# An antibody against a bacterial acyl carrier protein

Acyl carrier protein is a small, acidic protein that holds growing chains during bacterial fatty acid synthesis. The site studied here spanned helices and adjoining loops, mixing carboxylates with hydrophobic side chains.

Target sequence: MSTFDKVKEVIVDKLGVEEDKIETSSSFVDDLGADSLDTVELIMQLEEEFGIEIPDESAEKMTTVQQAVDYIEENQ

Starting antibody Fv: VH: QVQLQQPGAELVKPGTSMKLSCKASGYTFTSYYMHWVKQRPGQGLEWIGMIRPGWGIIKYNENFKSKATLTVDKSSSTAYMQFSSLTSEDSAVYYCVRNPLSTDINAMILGYWGQGTTLTVSS VL: DIVLTQSPASLAVSLGQRATISCRASESLQRYFLTNLHWYQQKPGQPPKLLIFRVSNLQSGIPVRFSGSGSRTDFTLTINPVEADDVATYYCHQSRPGLSTFGSGTKLEIK

This is the structural model for those sequences.
């Protein structure tokens, strides 16, 4: 599975959106309907499931699916 | 029901390589994390690492990176931990452990434990 | 590394009384709204068993006489009332992503 496919599973689990509506360009807030609590929980779930740390500075810049994928691939 | 089957005991010589097995049943093997934990007699618990069979993600405790290699065989739903060059300090009970749920934030929680394999490294 | 210091190393409690076990972390275990401190019970000859996750959440099938509390660095496992079946060693565990550590354990005995 690609990193995008794995991140997509986390997004479906956390946000409950339809899998086919998730694109690499999707914004968590604007396109996928995440509120501020959702984004925090998504970050925490990504940290645990990929076994990485996402500093707050990096998390603040992580507004799209592609940005999350890029960070994970650079920090695996 | 969730079951993690481990051999009860293994006896090996120093300097050899050994692969411990953990056969999973009662759940979707690829949807959960498998952890490995070491316990020496009279000493506490040490986390070795984790692997997610479906994703291929592997993370190790730094103290075990040069000692242990985690693998899986998805067709047999079996997780493995292989040792490099065994010493007497590797004599311990080794547990495989699954996280509680396939959803939510719980990948690092140690939910279901195998019975453990007692590894004895004898000179 | 995050060090977890458990106290006492052992304690003896009369049946029907309260047991209190402490776990102190070398740094805060809080990440946003969650605190990754968990408790396990290990009876002789058995693997550990999850009792409580994330400070105070009781694992399914665990009796309500087990409870957890605390925040940041100071955590407590309480068993009230203590029963004969509770003779075991108890471990706290912190589960920082990519690295987790355990306390040294507290043995509970019935006096």
């Amino acid at each position: 599975m690609s990193t995008f496919d794995k991140v997509k599973e986390v997004i479906v689990d956390k946000l409950g959106v339809e899998e086919d509506k998730i694109e690499t360009s999707s914004s968590f807030v604007d396109d996928l309907g995440a509120d501020s609590l959702d984004t925090v929980e998504l970050i925490m779930q990504l940290e645990e499931e990929f076994g990485i740390e996402i500093p707050d500075e990096s998390a603040e810049k992580m507004t799209t699916v592609q940005q999350a994928v890029d960070y994970i691939e650079e920090n695996q | 029901q969730v079951q993690l089957q481990q051999p009860g005991a293994e006896l090996v010589k120093p300097g050899t390589s050994m692969k411990l097995s953990c056969k999973a049943s009662g759940y979707t093997f690829t949807s959960y994390y498998m952890h490995w934990v070491k316990q020496r007699p009279g000493q506490g618990l040490e986390w070795i690492g984790m692997i997610r069979p479906g994703w291929g993600i592997i993370k190790y405790n730094e103290n075990f990176k040069s000692k242990a290699t985690l693998t899986v065989d998805k067709s047999s739903s079996t997780a493995y931990m292989q040792f490099s060059s065994l010493t007497s300090e590797d004599s311990a009970v080794y547990y495989c452990v699954r996280n509680p749920l396939s959803t939510d934030i719980n990948a690092m929680i140690l939910g279901y434990w195998g019975q453990g394999t007692t590894l004895t490294v004898s000179s | 590394d995050i060090v977890l210091t458990q106290s006492p190393a052992s304690l003896a409690v009369s049946l029907g009384q309260r047991a209190t076990i402490s776990c102190r972390a070398s740094e805060s275990l809080q990440r946003y709204f969650l605190t990754n401190l968990h408790w396990y019970q290990q009876k002789p000859g058995q693997p550990p068993k999850l009792l409580i996750f994330r400070v105070s959440n009781l694992q399914s099938g665990i009796p309500v006489r087990f409870s957890g509390s605390g925040s940041r660095t100071d955590f407590t496992l309480t068993i009230n009332p203590v029963e004969a079946d509770d003779v075991a060693t108890y471990y706290c565990h912190q589960s920082r992503p990519g690295l987790s550590t355990f306390g040294s354990g507290t043995k509970l005995e019935i006096k």

All structures and binding effects were computed, and none was measured. Antibody residues are marked HC (heavy chain) or LC (light chain) and numbered sequentially along each chain; unmarked residues belong to the target. Each candidate was compared with the working design, the best up to that point.

## 1. HC positions 59 and 104

Swapping K to T at HC position 59 and D to T at HC position 104 was predicted to weaken binding greatly. HC K59 had rested against G51, while HC D104 made a backbone hydrogen bond to D13. The candidate had no reliable pose, and neither swap could be blamed individually.

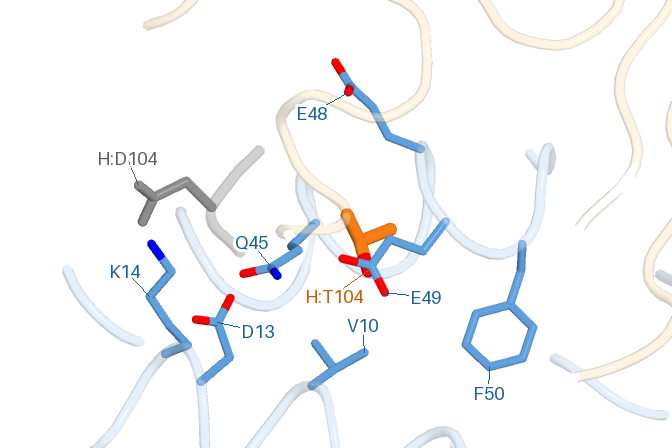
D to T at HC position 104, overlaid on the earlier pose near D13 and K14, with the old side chain gray, the new orange and target residues blue. These views use one predicted model apiece and draw its polar contacts as dashes; the text counts only contacts that most of the models share.

## 2. HC positions 57 and 101

Predicted binding improved with I to L at HC position 57 and L to P at HC position 101. HC L57 lay against F50, as isoleucine had, and neither residue at HC 101 touched the target steadily. Elsewhere, HC W55 reached V10, LC P97 reached G51 and HC M108 gained a backbone hydrogen bond to E48, while HC T103 left D13. Proline may have stiffened its loop, but the swaps were not separated. Both entered the working design.

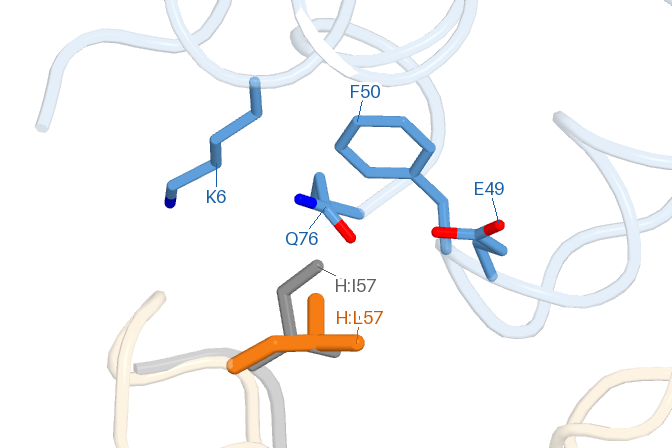
I to L at HC position 57, beside E49 and F50.

## 3. HC position 107

A to D at HC position 107 was expected to reduce affinity sharply. Alanine had sat against E48 and formed a backbone hydrogen bond to it. No dependable pose emerged with aspartate, plausibly because it brought extra bulk and negative charge beside a glutamate.

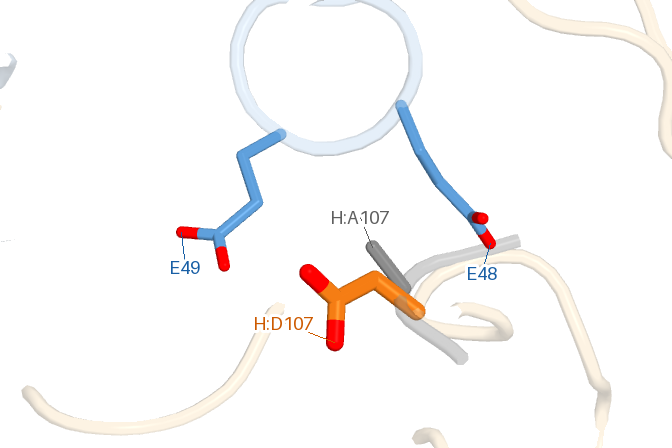
A to D at HC position 107, overlaid on the earlier pose near E48 and E49.

## 4. HC position 33

Predicted binding fell steeply with Y to R at HC position 33. Tyrosine had packed against E49 and hydrogen-bonded to its backbone; arginine replaced both interactions with a salt bridge. HC I105 gained contact with E41, and a backbone bond to E48 shifted from HC M108 to HC N106. Complementary charge apparently could not substitute for the ring's fit.

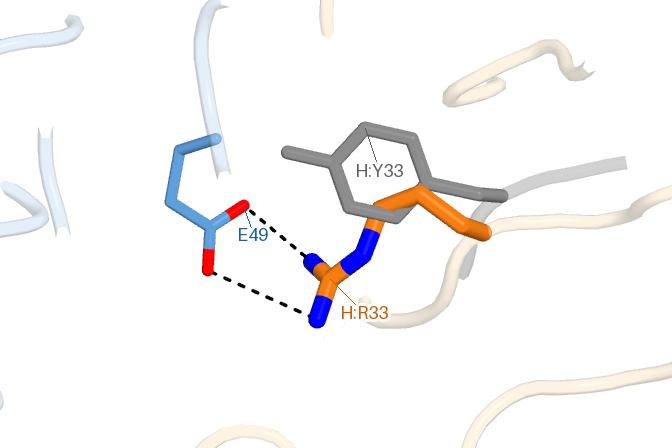
Y to R at HC position 33, beside E49.

## 5. HC position 33 and LC position 31

Together, Y to W at HC position 33 and R to Y at LC position 31 were predicted to weaken binding severely. LC R31 had formed salt bridges with E47 and D56 and a hydrogen bond to the I54 backbone. Losing its charge, or crowding E49 with tryptophan, could explain the result, but the pose was too uncertain to tell.

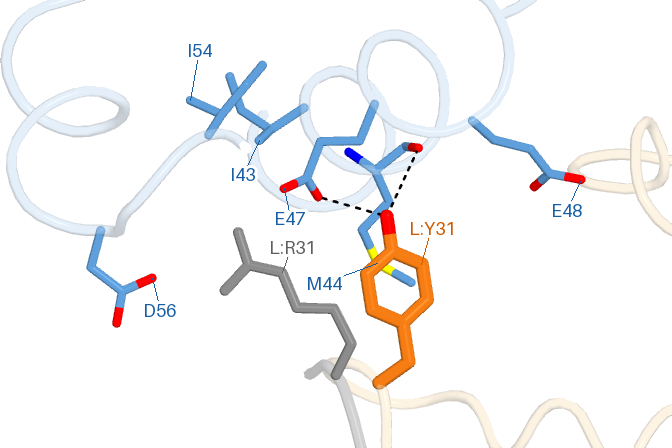
R to Y at LC position 31, near E47, I54 and D56.

## 6. LC positions 31 and 98

A large loss of predicted affinity followed R to N at LC position 31 and G to D at LC position 98. Asparagine lacked the charge to bridge E47 and D56, while aspartate added an acid where glycine had only grazed G51. Either could have contributed, and no convincing pose was found.

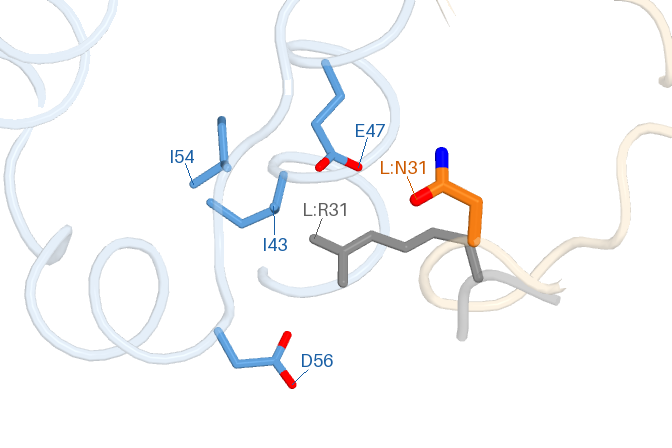
R to N at LC position 31, overlaid on the earlier pose near E47 and D56.

## 7. HC position 104

D to L at HC position 104 was expected to reduce affinity greatly. In the working design, this aspartate formed a salt bridge with K14. Leucine could not, and the candidate lacked a reliable pose, suggesting that the acid helped position the antibody.

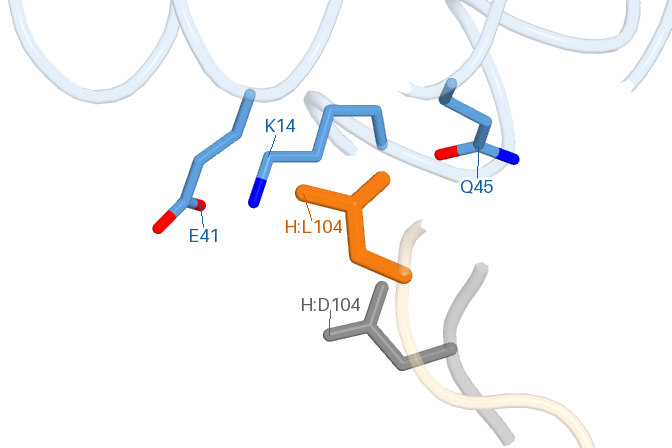
D to L at HC position 104, near K14 and Q45.

## 8. HC positions 57 and 104

Reversing L to I at HC position 57 while swapping D to K at HC position 104 left predicted binding much weaker. The pose was uncertain. Isoleucine had previously packed against F50, so placing a positive charge opposite K14 seemed the likelier cause.

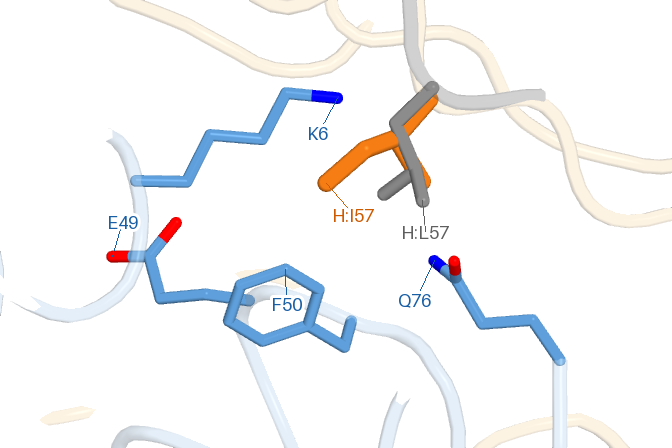
L to I at HC position 57, near K6 and F50.

## 9. HC position 107 and LC position 97

The pairing of A to D at HC position 107 with P to A at LC position 97 was predicted to weaken binding sharply. Proline had contacted E47, E48 and G51, and no trustworthy pose remained. The aspartate had already caused a large decline alone, leaving the proline's importance unresolved.

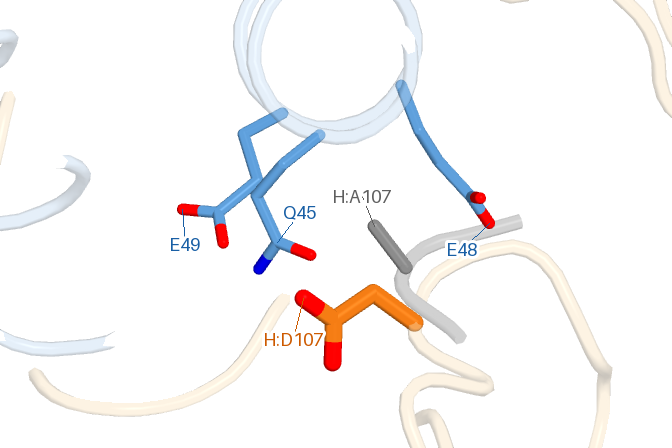
A to D at HC position 107, overlaid on the earlier pose near Q45, E48 and E49.

## 10. LC position 54

With R to F at LC position 54, predicted binding was greatly reduced. Arginine had only brushed E48 in the working design, although it formed a salt bridge there at the start. That faint contact hardly explained the loss of a dependable pose; longer-range attraction to the acidic surface may have mattered.

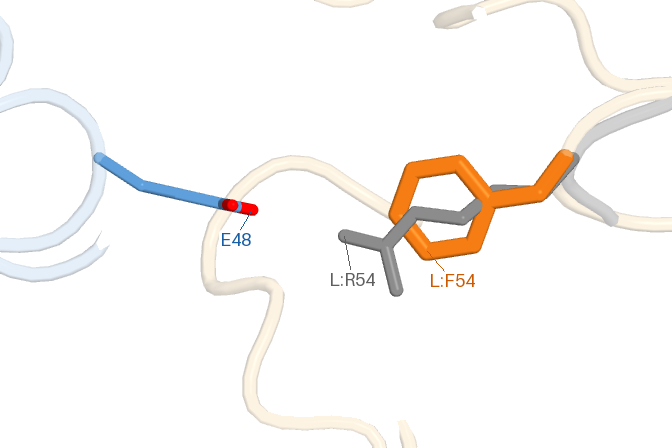
R to F at LC position 54, overlaid on the earlier pose near E48.

## 11. LC positions 32 and 96

Y to F at LC position 32 and R to L at LC position 96 were expected to reduce affinity severely. Tyrosine had covered V40 and M44 and hydrogen-bonded to D56, while arginine paired with E53. The antibody now docked differently, with LC F32 against E9, D13 and E49 and LC L96 making no steady contact. Removing both polar links may have unsettled the original orientation.

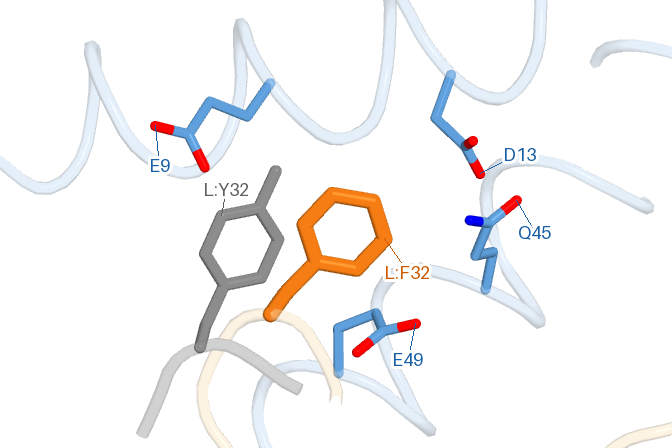
Y to F at LC position 32, with the earlier binder overlaid on the new pose near E9, D13 and E49.

## 12. LC positions 33 and 99

Swapping F to Y at LC position 33 and L to R at LC position 99 was predicted to strengthen binding. Tyrosine kept phenylalanine's contacts with V40, E41 and M44, reached L37 and added a hydrogen bond to E41. LC Y32 also reached I43. Neither residue at LC 99 made steady contact, though arginine's charge might have suited the acidic target. Both swaps were carried forward, their separate contributions unknown.

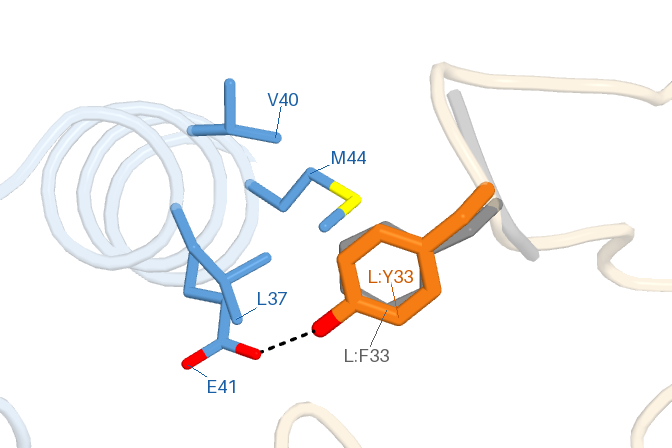
F to Y at LC position 33, among L37, V40, E41 and M44.

## 13. HC positions 33 and 50

Predicted binding was reduced by Y to R at HC position 33 with M to S at HC position 50. Arginine kept the hydrogen bond to the E49 backbone but lost tyrosine's packing, and serine lost methionine's faint contacts with E48 and G51. HC W55 also lost a backbone bond to K6. The result again suggested a preference for a ring at HC 33, although two residues had changed.

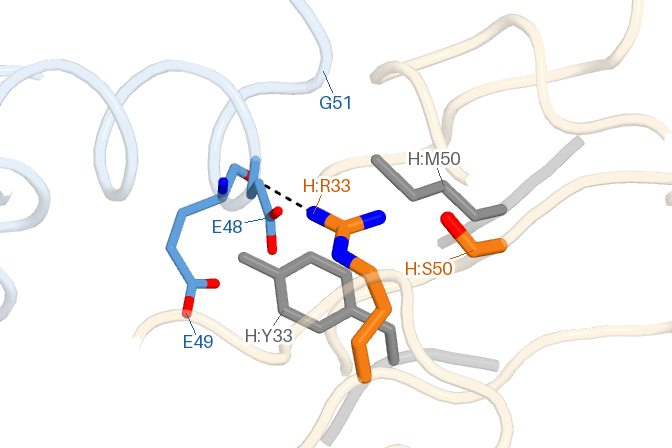
Y to R at HC position 33 and M to S at HC position 50, near E48, E49 and G51.

## 14. LC position 32

Y to Q at LC position 32 was expected to reduce affinity. Glutamine preserved the hydrogen bond to D56 and contacts with V40 and M44, but missed I43, and neighbouring LC Y33 lost L37. The broad ring probably covered this hydrophobic patch better.

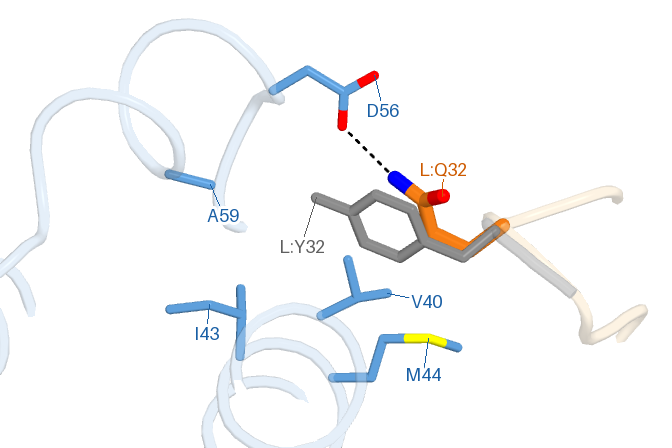
Y to Q at LC position 32, near V40, I43, M44 and D56.

## 15. LC position 33

Trimming Y to A at LC position 33 weakened predicted binding. Alanine only grazed M44, giving up the packing against L37, V40 and E41 and the hydrogen bond to E41. This supported a role for the large side chain without isolating its hydroxyl.

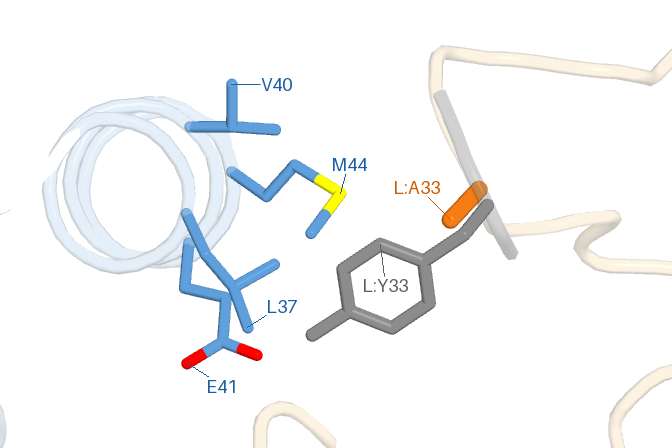
Y to A at LC position 33, near L37, V40, E41 and M44.

## 16. HC positions 99 and 104

N to S at HC position 99 with D to K at HC position 104 was predicted to weaken binding greatly. HC 99 made no steady contact before or after, while lysine lost aspartate's salt bridge to K14 and found no other partner. That loss was the likelier cause, consistent with the earlier leucine swap.

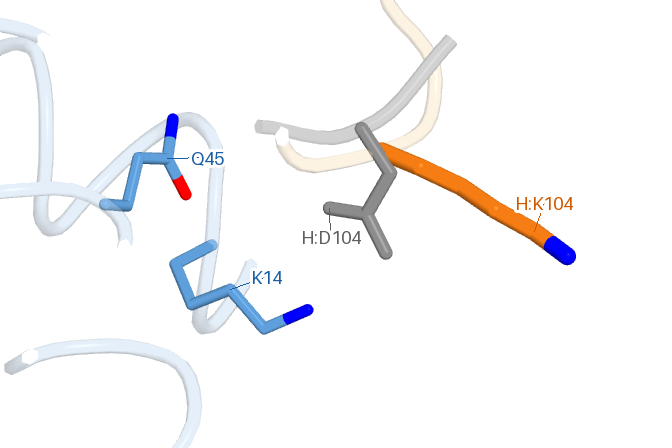
D to K at HC position 104, near K14 and Q45.

## 17. HC position 33

Y to H at HC position 33 was expected to enhance affinity. Histidine retained both the packing against E49 and the hydrogen bond to its backbone, while HC I105 gained contact with E41 and HC A107 with E49. The smaller ring may have let the neighbouring loop settle closer. The swap was kept.

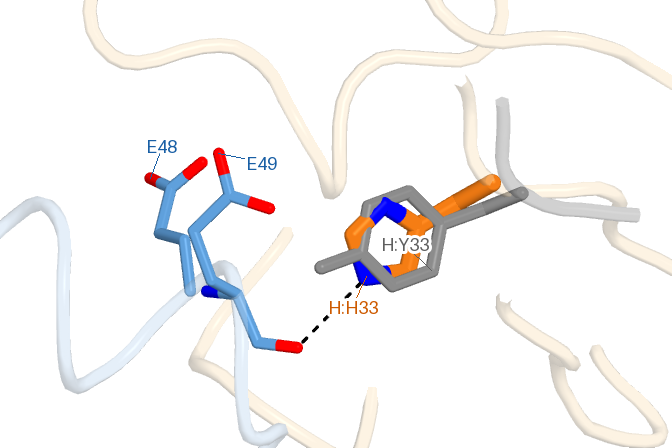
Y to H at HC position 33, beside E48 and E49.

## What the predictions favored

Candidate 17 was the best overall, with a confidently modelled interface and predicted binding far better than at the start. It carried HC H33, HC L57, HC P101, LC Y33 and LC R99.

Final sequence: VH: QVQLQQPGAELVKPGTSMKLSCKASGYTFTSYHMHWVKQRPGQGLEWIGMIRPGWGLIKYNENFKSKATLTVDKSSSTAYMQFSSLTSEDSAVYYCVRNPPSTDINAMILGYWGQGTTLTVSS VL: DIVLTQSPASLAVSLGQRATISCRASESLQRYYLTNLHWYQQKPGQPPKLLIFRVSNLQSGIPVRFSGSGSRTDFTLTINPVEADDVATYYCHQSRPGRSTFGSGTKLEIK

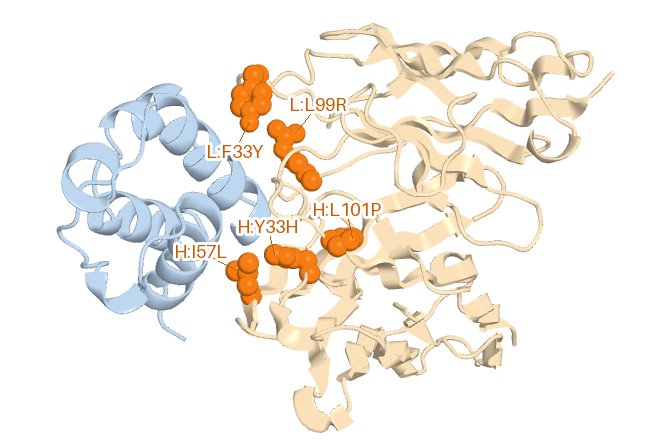
The final complex, with the target pale blue, the binder pale orange and side chains differing from the start as orange spheres.

The predictions favored a compact, hydrogen-bonding ring at HC 33 against E49, a small uncharged residue at HC 107 beside E48, and tyrosines at LC 32 and LC 33 over the patch around V40 and M44. HC W55, HC L57 and HC I105 supplied further packing, though their individual contributions were not isolated.

Positive charges met the target's acids: LC R31 at E47 and D56, LC R54 at E48, HC R52 at E9 and E49, and LC R96 and, in the final model, LC R99 at E53. Aspartate remained preferred at HC 104, although its salt bridge to K14 was absent from that model.

The predictions argued against an acid at HC 107, arginine at HC 33, smaller replacements for the two LC tyrosines, and removing the charge at HC 104 or LC 54. Losing LC R31 or LC R96 also looked unfavorable, but was tested only alongside other swaps.